Substitutions in an antibody Fv against CusF

The target was the Cu(I)/Ag(I) efflux system protein CusF from Pseudomonadaceae: MNLAHFALATVLLLPTAQAAETATTPAVNQQPTVQTASVTGTVQKLMPEKNRIVIAHGPVPALGWPAMTMGFKATPAQIASLAPGDRIAFEFRSTGMRSTILRIEKR

The starting Fv, numbered sequentially along its heavy (H:) and light (L:) chains, was: VH: QVQLVQSGAEVKKPGSSVKVSCKASGYTFTSYYMHWVRQAPGQGLEWIGVIDPKDDDEAYNQKFKGRATITADKSTSTAYMELSSLRSEDTAVYYCARGPKYYSNNPNDIAVWGQGTLVTVSS VL: QIQLTQSPSSLSASVGDRVTITCSASSSIENVYWYQQKPGKAPKAWIYKTSNLASGVPSRFSGSGSGTDYTLTISSLQPEDFATYYCQQLGEPFSTFGGGTKVEIK

Here is the predicted structure of the unmutated complex.
Amino acid sequence: MNLAHFALATVLLLPTAQAAETATTPAVNQQPTVQTASVTGTVQKLMPEKNRIVIAHGPVPALGWPAMTMGFKATPAQIASLAPGDRIAFEFRSTGMRSTILRIEKR
Amino acid sequence: QVQLVQSGAEVKKPGSSVKVSCKASGYTFTSYYMHWVRQAPGQGLEWIGVIDPKDDDEAYNQKFKGRATITADKSTSTAYMELSSLRSEDTAVYYCARGPKYYSNNPNDIAVWGQGTLVTVSS
Amino acid sequence: QIQLTQSPSSLSASVGDRVTITCSASSSIENVYWYQQKPGKAPKAWIYKTSNLASGVPSRFSGSGSGTDYTLTISSLQPEDFATYYCQQLGEPFSTFGGGTKVEIK
Repeated sequence: MNLAHFALATVLLLPTAQAAETATTPAVNQQPTVQTASVTGTVQKLMPEKNRIVIAHGPVPALGWPAMTMGFKATPAQIASLAPGDRIAFEFRSTGMRSTILRIEKR
Repeated sequence: QVQLVQSGAEVKKPGSSVKVSCKASGYTFTSYYMHWVRQAPGQGLEWIGVIDPKDDDEAYNQKFKGRATITADKSTSTAYMELSSLRSEDTAVYYCARGPKYYSNNPNDIAVWGQGTLVTVSS
Repeated sequence: QIQLTQSPSSLSASVGDRVTITCSASSSIENVYWYQQKPGKAPKAWIYKTSNLASGVPSRFSGSGSGTDYTLTISSLQPEDFATYYCQQLGEPFSTFGGGTKVEIK
């Protein structure tokens, strides 16, 4: 009599019925979209302790952004190469508020 | 239950700075954006900027050109807006307003406003 | 950049009238938000995500629209509806307000 009794603990998945409804997503805060764009701007402030540069930048048509002043994540090396008042051209990756400099050049 | 309480009215001279506080209660402070909006006498609403209190990510209306600074203190659930180099045209009621985050999926996305802080700039 | 244009800037209507306020965006947006403001008071959230009434807002108010054209409608104007109404585009990382519509009761 060949009874292979598997003692696989099926208890694992306490079928806590995941009440995960496909509830319609509230329209206000949609999931972030990762986008890349390029723009020019002027360095307003350097925050090396936070790895950030505050930049007054021109419009970003690809993202529908007006001219704004924003904080961007930056590396220590990027920050060290800049001073307030510097005119720059830069490429960044963005999910909106969270934006990271990918490449930066003084103009 | 959700409440934003702002600091009191201020009278300032041109060229000075003002810092308005906004104490949040009744919700998780880091789960929402905090906006600052002003309204000059007899005028409409003007957006100043926004902060994510979780990460200190911030953005500003270019009109203020580096004169506005928005900060948040997570330990006290308090947001701040500082406006420097004040001019008479900066006379306004300044509001903080809680707004939903881009990706929160919060079904209750109703904005909550502070009571407003009158800032008067006069010589 | 997104610009919101409200029309009319002001209106005067009688109790019981149907009132429609428009908010036109310079380019397509996903939603608008409506605020009611009475003199000397902070704005109140009135309609969120285009068509959802905030708590306590009377059912005579409705919101609709998509793309660039949005409306707030009062089906039967009441004296307590005297206020200024603002539309808002709430985006990321920026926000924009319309210029406001002042509603006066004749």

Every structure and binding outcome here was computed, so each is a prediction and none is a measurement.

Swapped into the starting Fv, H:Tyr103Arg/H:Pro107Asp boosted predicted binding, and this mutant became the reference. In CDR-H3, H:Tyr103 had rested on target Pro32, whereas the arginine only grazed target Gln30. Position H:107 had no stable contact before or after. The pose shifted, and these contacts did not explain the gain.

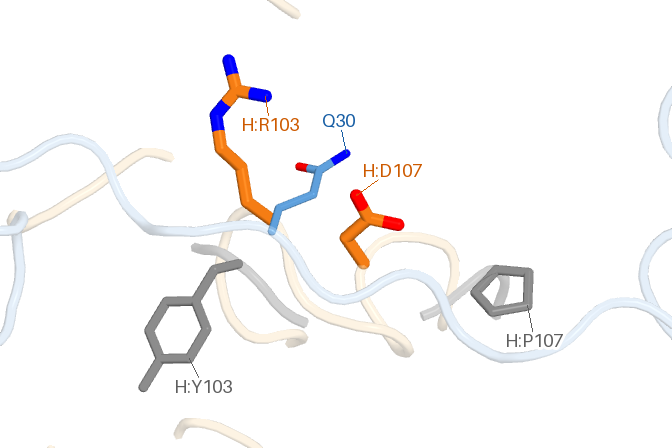
H:Tyr103Arg/H:Pro107Asp near target Gln30, with the old binder overlaid on the new pose, old side chains in gray, new ones in orange and target residues in blue. Dashes in these pictures mark polar contacts in a single prediction; a bond that most other predictions lack is treated as absent in the text.

The reference was changed by H:Asp52Trp/L:Glu92Met, and a large predicted impairment followed. H:Asp52 in CDR-H2 had brushed target Met97, but the tryptophan found no lasting partner. In CDR-L3, L:Glu92 had leaned on that same methionine, while its replacement only skimmed target Trp65 and Gly96 in a shifted pose. Added bulk or lost packing could have been responsible.

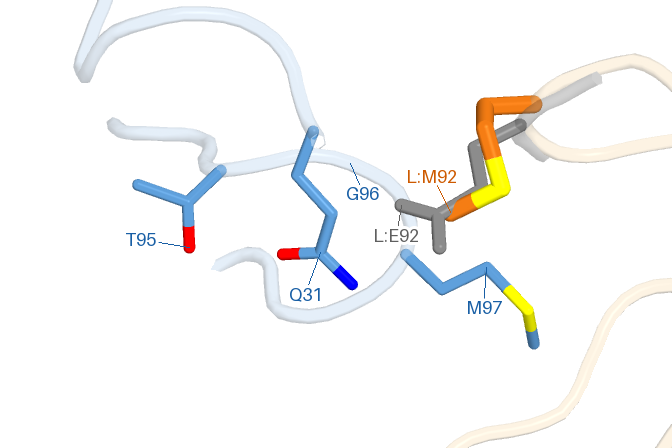
L:Glu92Met beside target Gln31, Thr95, Gly96 and Met97.

With H:Asp56Glu/L:Pro93Glu, modelled binding dropped sharply. H:Asp56 had formed a salt bridge to target Lys50 and a backbone hydrogen bond to target Arg52, while L:Pro93 had nestled among target Trp65, Met68, Met70 and Met97. The mutant could not be placed reliably. Pushing a carboxylate into that hydrophobic cluster was a plausible cause, since burying a charge costs it its water.

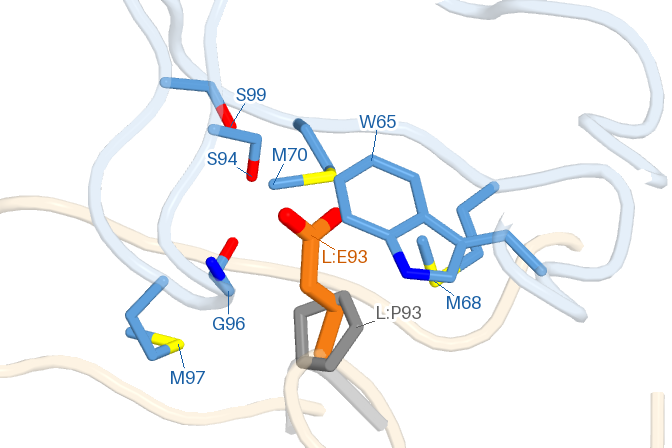
L:Pro93Glu overlaid on the earlier pose, among target Trp65, Met68, Met70 and Met97.

Against the reference, H:Ile51Met/L:Ser51Phe kept predicted affinity near baseline and was not carried forward. Isoleucine and methionine at H:51 both just reached target Met97, and L:51 in CDR-L2 made no regular contact in either form. Neither side chain seemed to contribute much directly.

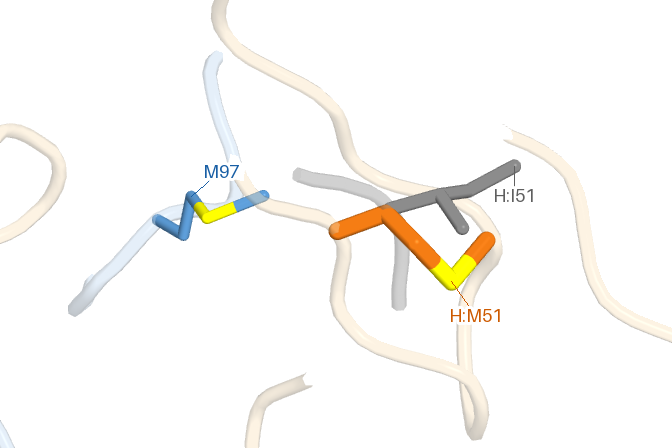
H:Ile51Met next to target Met97.

Introducing H:Ile51Trp/H:Glu58Asp gave looser predicted binding. H:Glu58 had made a salt bridge to target Arg52 and a backbone-to-backbone hydrogen bond with target Gly71. The shorter aspartate kept neither, and H:Trp51 made no steady contact. As the pose moved, H:Tyr60 lost its packing against target Thr69. New contacts with target Met68 and Gly64 apparently did not make up for disturbing this stretch of the heavy chain.

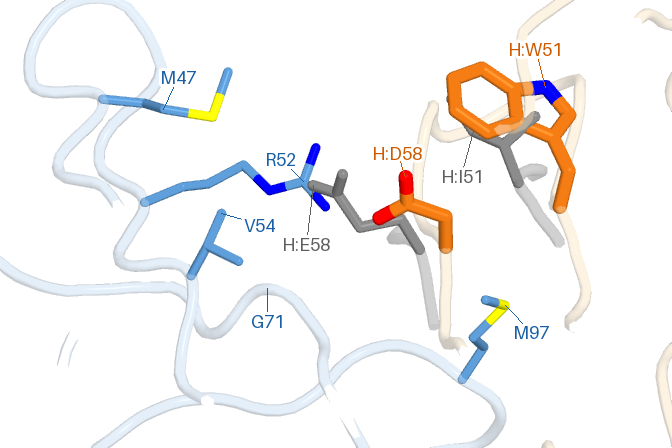
H:Ile51Trp/H:Glu58Asp with target Arg52, Gly71 and Met97.

When it came to H:Asp52Tyr/L:Phe94Tyr, predicted binding got much worse. L:Phe94 had lain against target Trp65 and Pro66, a nonpolar surface where an added hydroxyl might be unwelcome. However, H:Asp52 had again been exchanged for a large ring, and with no trustworthy pose for the mutant, both explanations remained guesses.

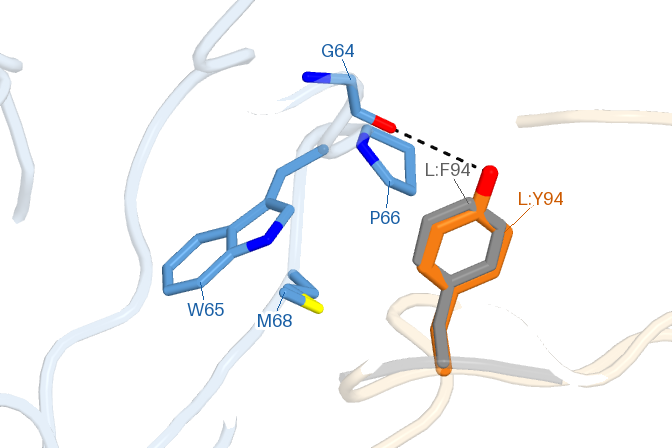
L:Phe94Tyr beside target Gly64, Trp65, Pro66 and Met68.

Placed in the reference, H:Asp52Leu/H:Arg103Lys severely impaired computed binding. Both original residues had touched the target only lightly, at Met97 and Gln30 respectively, and no reliable pose emerged. Lysine preserved the charge, and this was the third steep loss involving H:Asp52. That suggested the aspartate supported the shape of CDR-H2, although it was never changed alone.

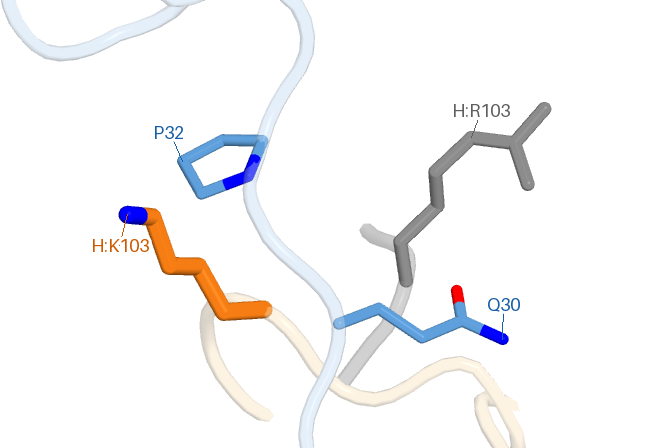
H:Arg103Lys overlaid on the earlier pose, near target Gln30 and Pro32.

The binder was altered by L:Glu92His/L:Pro93Val, with essentially no net effect predicted, so the reference stayed. Despite a shift in pose, valine met target Trp65, Met68, Met70 and Met97 as proline had, consistent with one small nonpolar side chain standing in for another. The histidine gave up packing against target Met97 for glancing contacts with target Gln35 and Trp65.

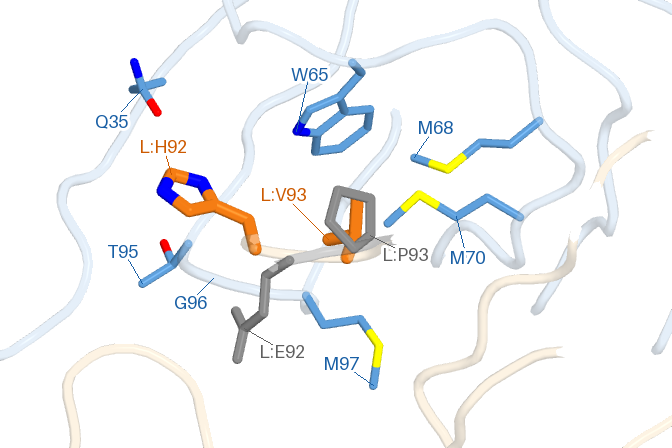
L:Glu92His/L:Pro93Val with target Gln35, Trp65, Met68, Met70 and Met97.

With H:Asp57Asn/L:Phe94Met, binding fell in the model. The neutral asparagine still lay against target Met97 and Arg98, but the salt bridge to target Arg52 became a hydrogen bond. L:Met94 kept target Pro66 and lost Trp65, while neighbouring L:Pro93 lost target Met70. The missing charge, the missing aromatic ring or both could have mattered.

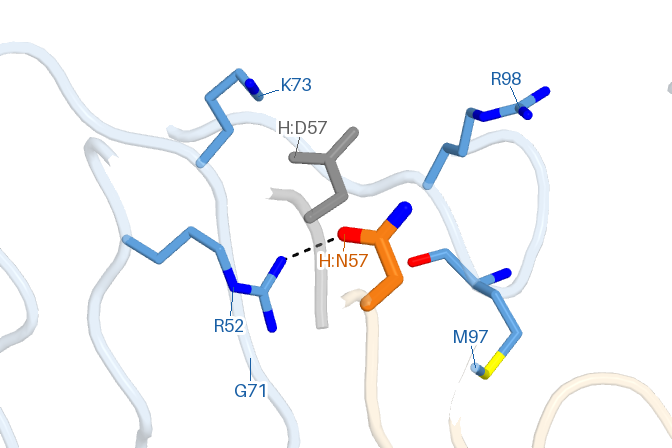
H:Asp57Asn near target Arg52, Met97 and Arg98.

Relative to the reference, H:Asp107Tyr/L:Pro93Phe raised predicted affinity greatly, and this mutant became the new reference. L:Phe93 retained target Trp65, Met68, Met70 and Met97 and added Gly96. Flexible methionines fit well around aromatic rings, so fuller packing was a likely contributor. H:Tyr107 had no stable contact, though an indirect effect could not be excluded. In the shifted pose, H:Gln62 gained a hydrogen bond to the backbone of target His57, and H:Asp56 lost its salt bridge to target Lys50.

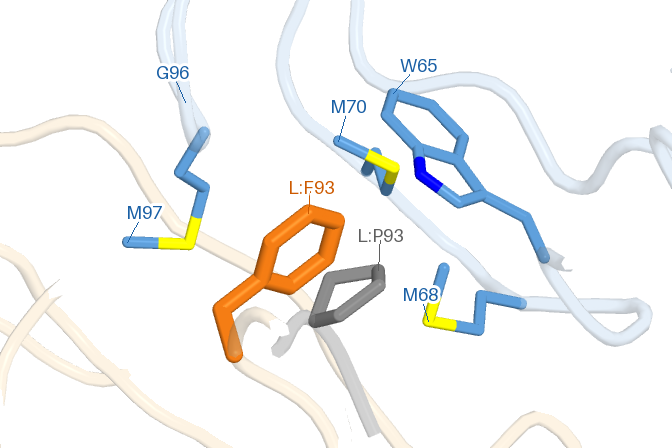
L:Pro93Phe among target Trp65, Met68, Met70, Gly96 and Met97.

Introducing H:Gly26Tyr/H:Ser104Trp left predicted binding about steady, and neither substitution was kept. H:Ser104 had skimmed target Ala27, Val28 and Asn29, and the tryptophan settled against Val28 as the pose moved. H:26 engaged nothing in either form. Firmer contact with this target loop brought no evident benefit.

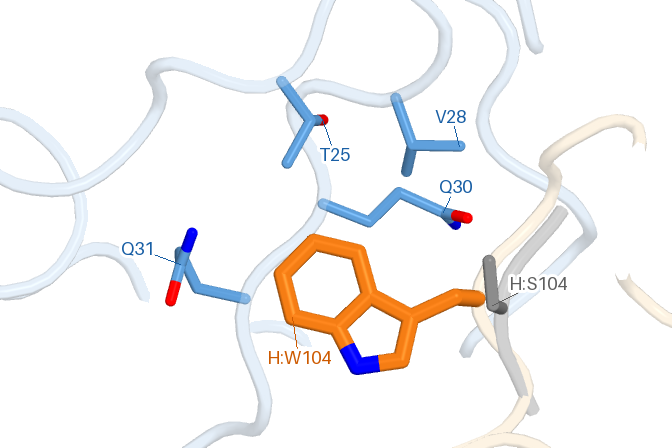
H:Ser104Trp near target Thr25, Val28, Gln30 and Gln31, with the old binder overlaid on the new pose.

As for H:Asp57Ser/H:Tyr102Arg, computed binding stayed about where it was, and the reference was retained. In a shifted pose, the serine kept target Met97 but lost the Arg52 salt bridge and the Arg98 contact. H:Arg102 lay against target Pro32 as the tyrosine had. The charge at H:57 thus looked dispensable here, hinting that the earlier H:Asp57Asn/L:Phe94Met loss owed more to the missing ring.

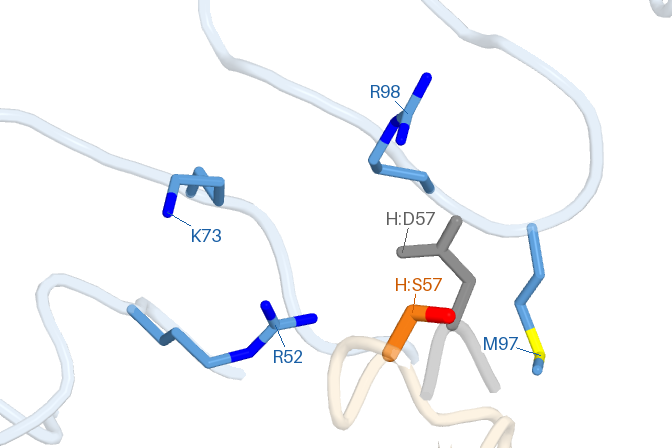
H:Asp57Ser with target Arg52, Lys73, Met97 and Arg98.

Swapped into the reference, H:Asn106Gly/L:Phe93Pro impaired predicted binding. The restored proline lost target Met70 and Gly96, and the glycine lost the asparagine's contacts with target Ala27 and Val28. The pose shifted, and L:Glu92 gained a backbone hydrogen bond to target Trp65. The result supported a role for L:Phe93, although glycine could also have loosened CDR-H3.

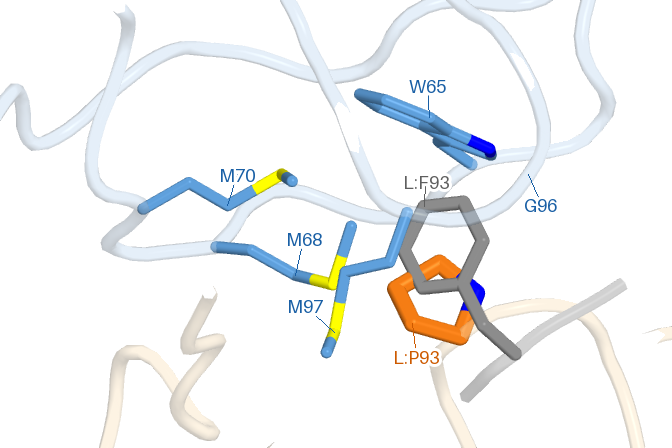
L:Phe93Pro among target Trp65, Met68, Met70, Gly96 and Met97.

The reference was changed by H:Tyr102Ile/L:Ser95Ala, with little net effect on modelled binding, and the pair was set aside. The pose moved and the isoleucine let go of target Pro32, while L:95 had no persistent contact either way. The Pro32 contact therefore appeared to be worth little.

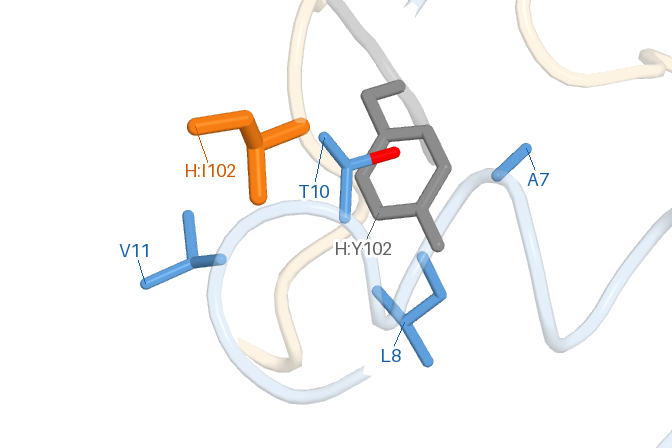
H:Tyr102Ile with target Ala7, Leu8, Thr10 and Val11, the old binder overlaid on the new pose.

With H:Tyr33Ile/H:Asp56Tyr, binding dropped according to the model. H:Tyr33 in CDR-H1 had pressed against target Met97, and H:Asp56 had made a backbone hydrogen bond to target Arg52. Neither replacement held a contact, and the Fv adopted a different pose. Losing a ring beside the methionine or crowding CDR-H2 could each have displaced it.

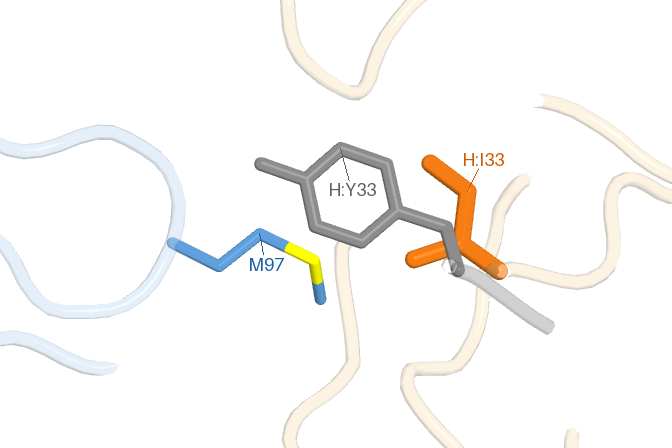
H:Tyr33Ile next to target Met97.

The best design overall carried H:Tyr103Arg/H:Pro107Tyr/L:Pro93Phe relative to the start. It was predicted to bind far better, with a confidently modelled interface: VH: QVQLVQSGAEVKKPGSSVKVSCKASGYTFTSYYMHWVRQAPGQGLEWIGVIDPKDDDEAYNQKFKGRATITADKSTSTAYMELSSLRSEDTAVYYCARGPKYRSNNYNDIAVWGQGTLVTVSS VL: QIQLTQSPSSLSASVGDRVTITCSASSSIENVYWYQQKPGKAPKAWIYKTSNLASGVPSRFSGSGSGTDYTLTISSLQPEDFATYYCQQLGEFFSTFGGGTKVEIK

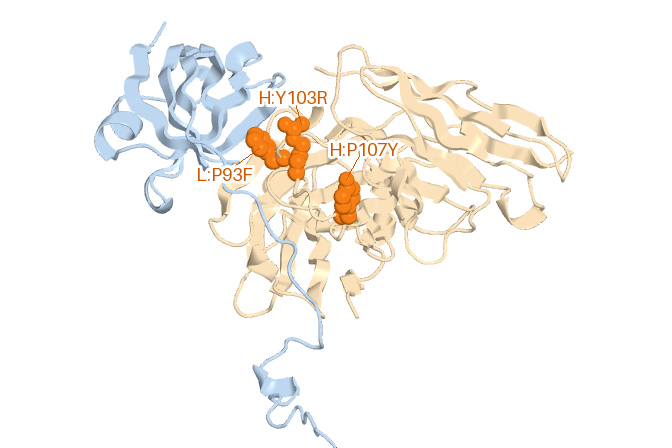
The whole final complex, with the target in pale blue, the binder in pale orange and side chains that differ from the start as orange spheres.

Since substitutions came in pairs, the preferences at single positions remained inferences. Above all, the predictions favored hydrophobic cover for target Trp65, Met68, Met70 and Met97. That meant phenylalanine at L:93, another at L:94 reaching target Pro66, and H:Tyr33 and H:Val50 against target Met97. Alongside this, they favored keeping the backbone pairing of H:Glu58 and H:Tyr60 with target Gly71 and Thr69. H:Gln62 added hydrogen bonds, and acidic H:Asp55 and H:Asp57 met target Arg98 and Arg52, though serine was tolerated at H:57.

The predictions disfavored mutants with a charge at L:93, a larger hydrophobic residue in place of H:Asp52, or a replacement for L:Phe94, as well as the H:Ile51Trp/H:Glu58Asp and H:Tyr33Ile/H:Asp56Tyr pairs. Positions H:102 and H:104 accepted quite different side chains with little predicted change.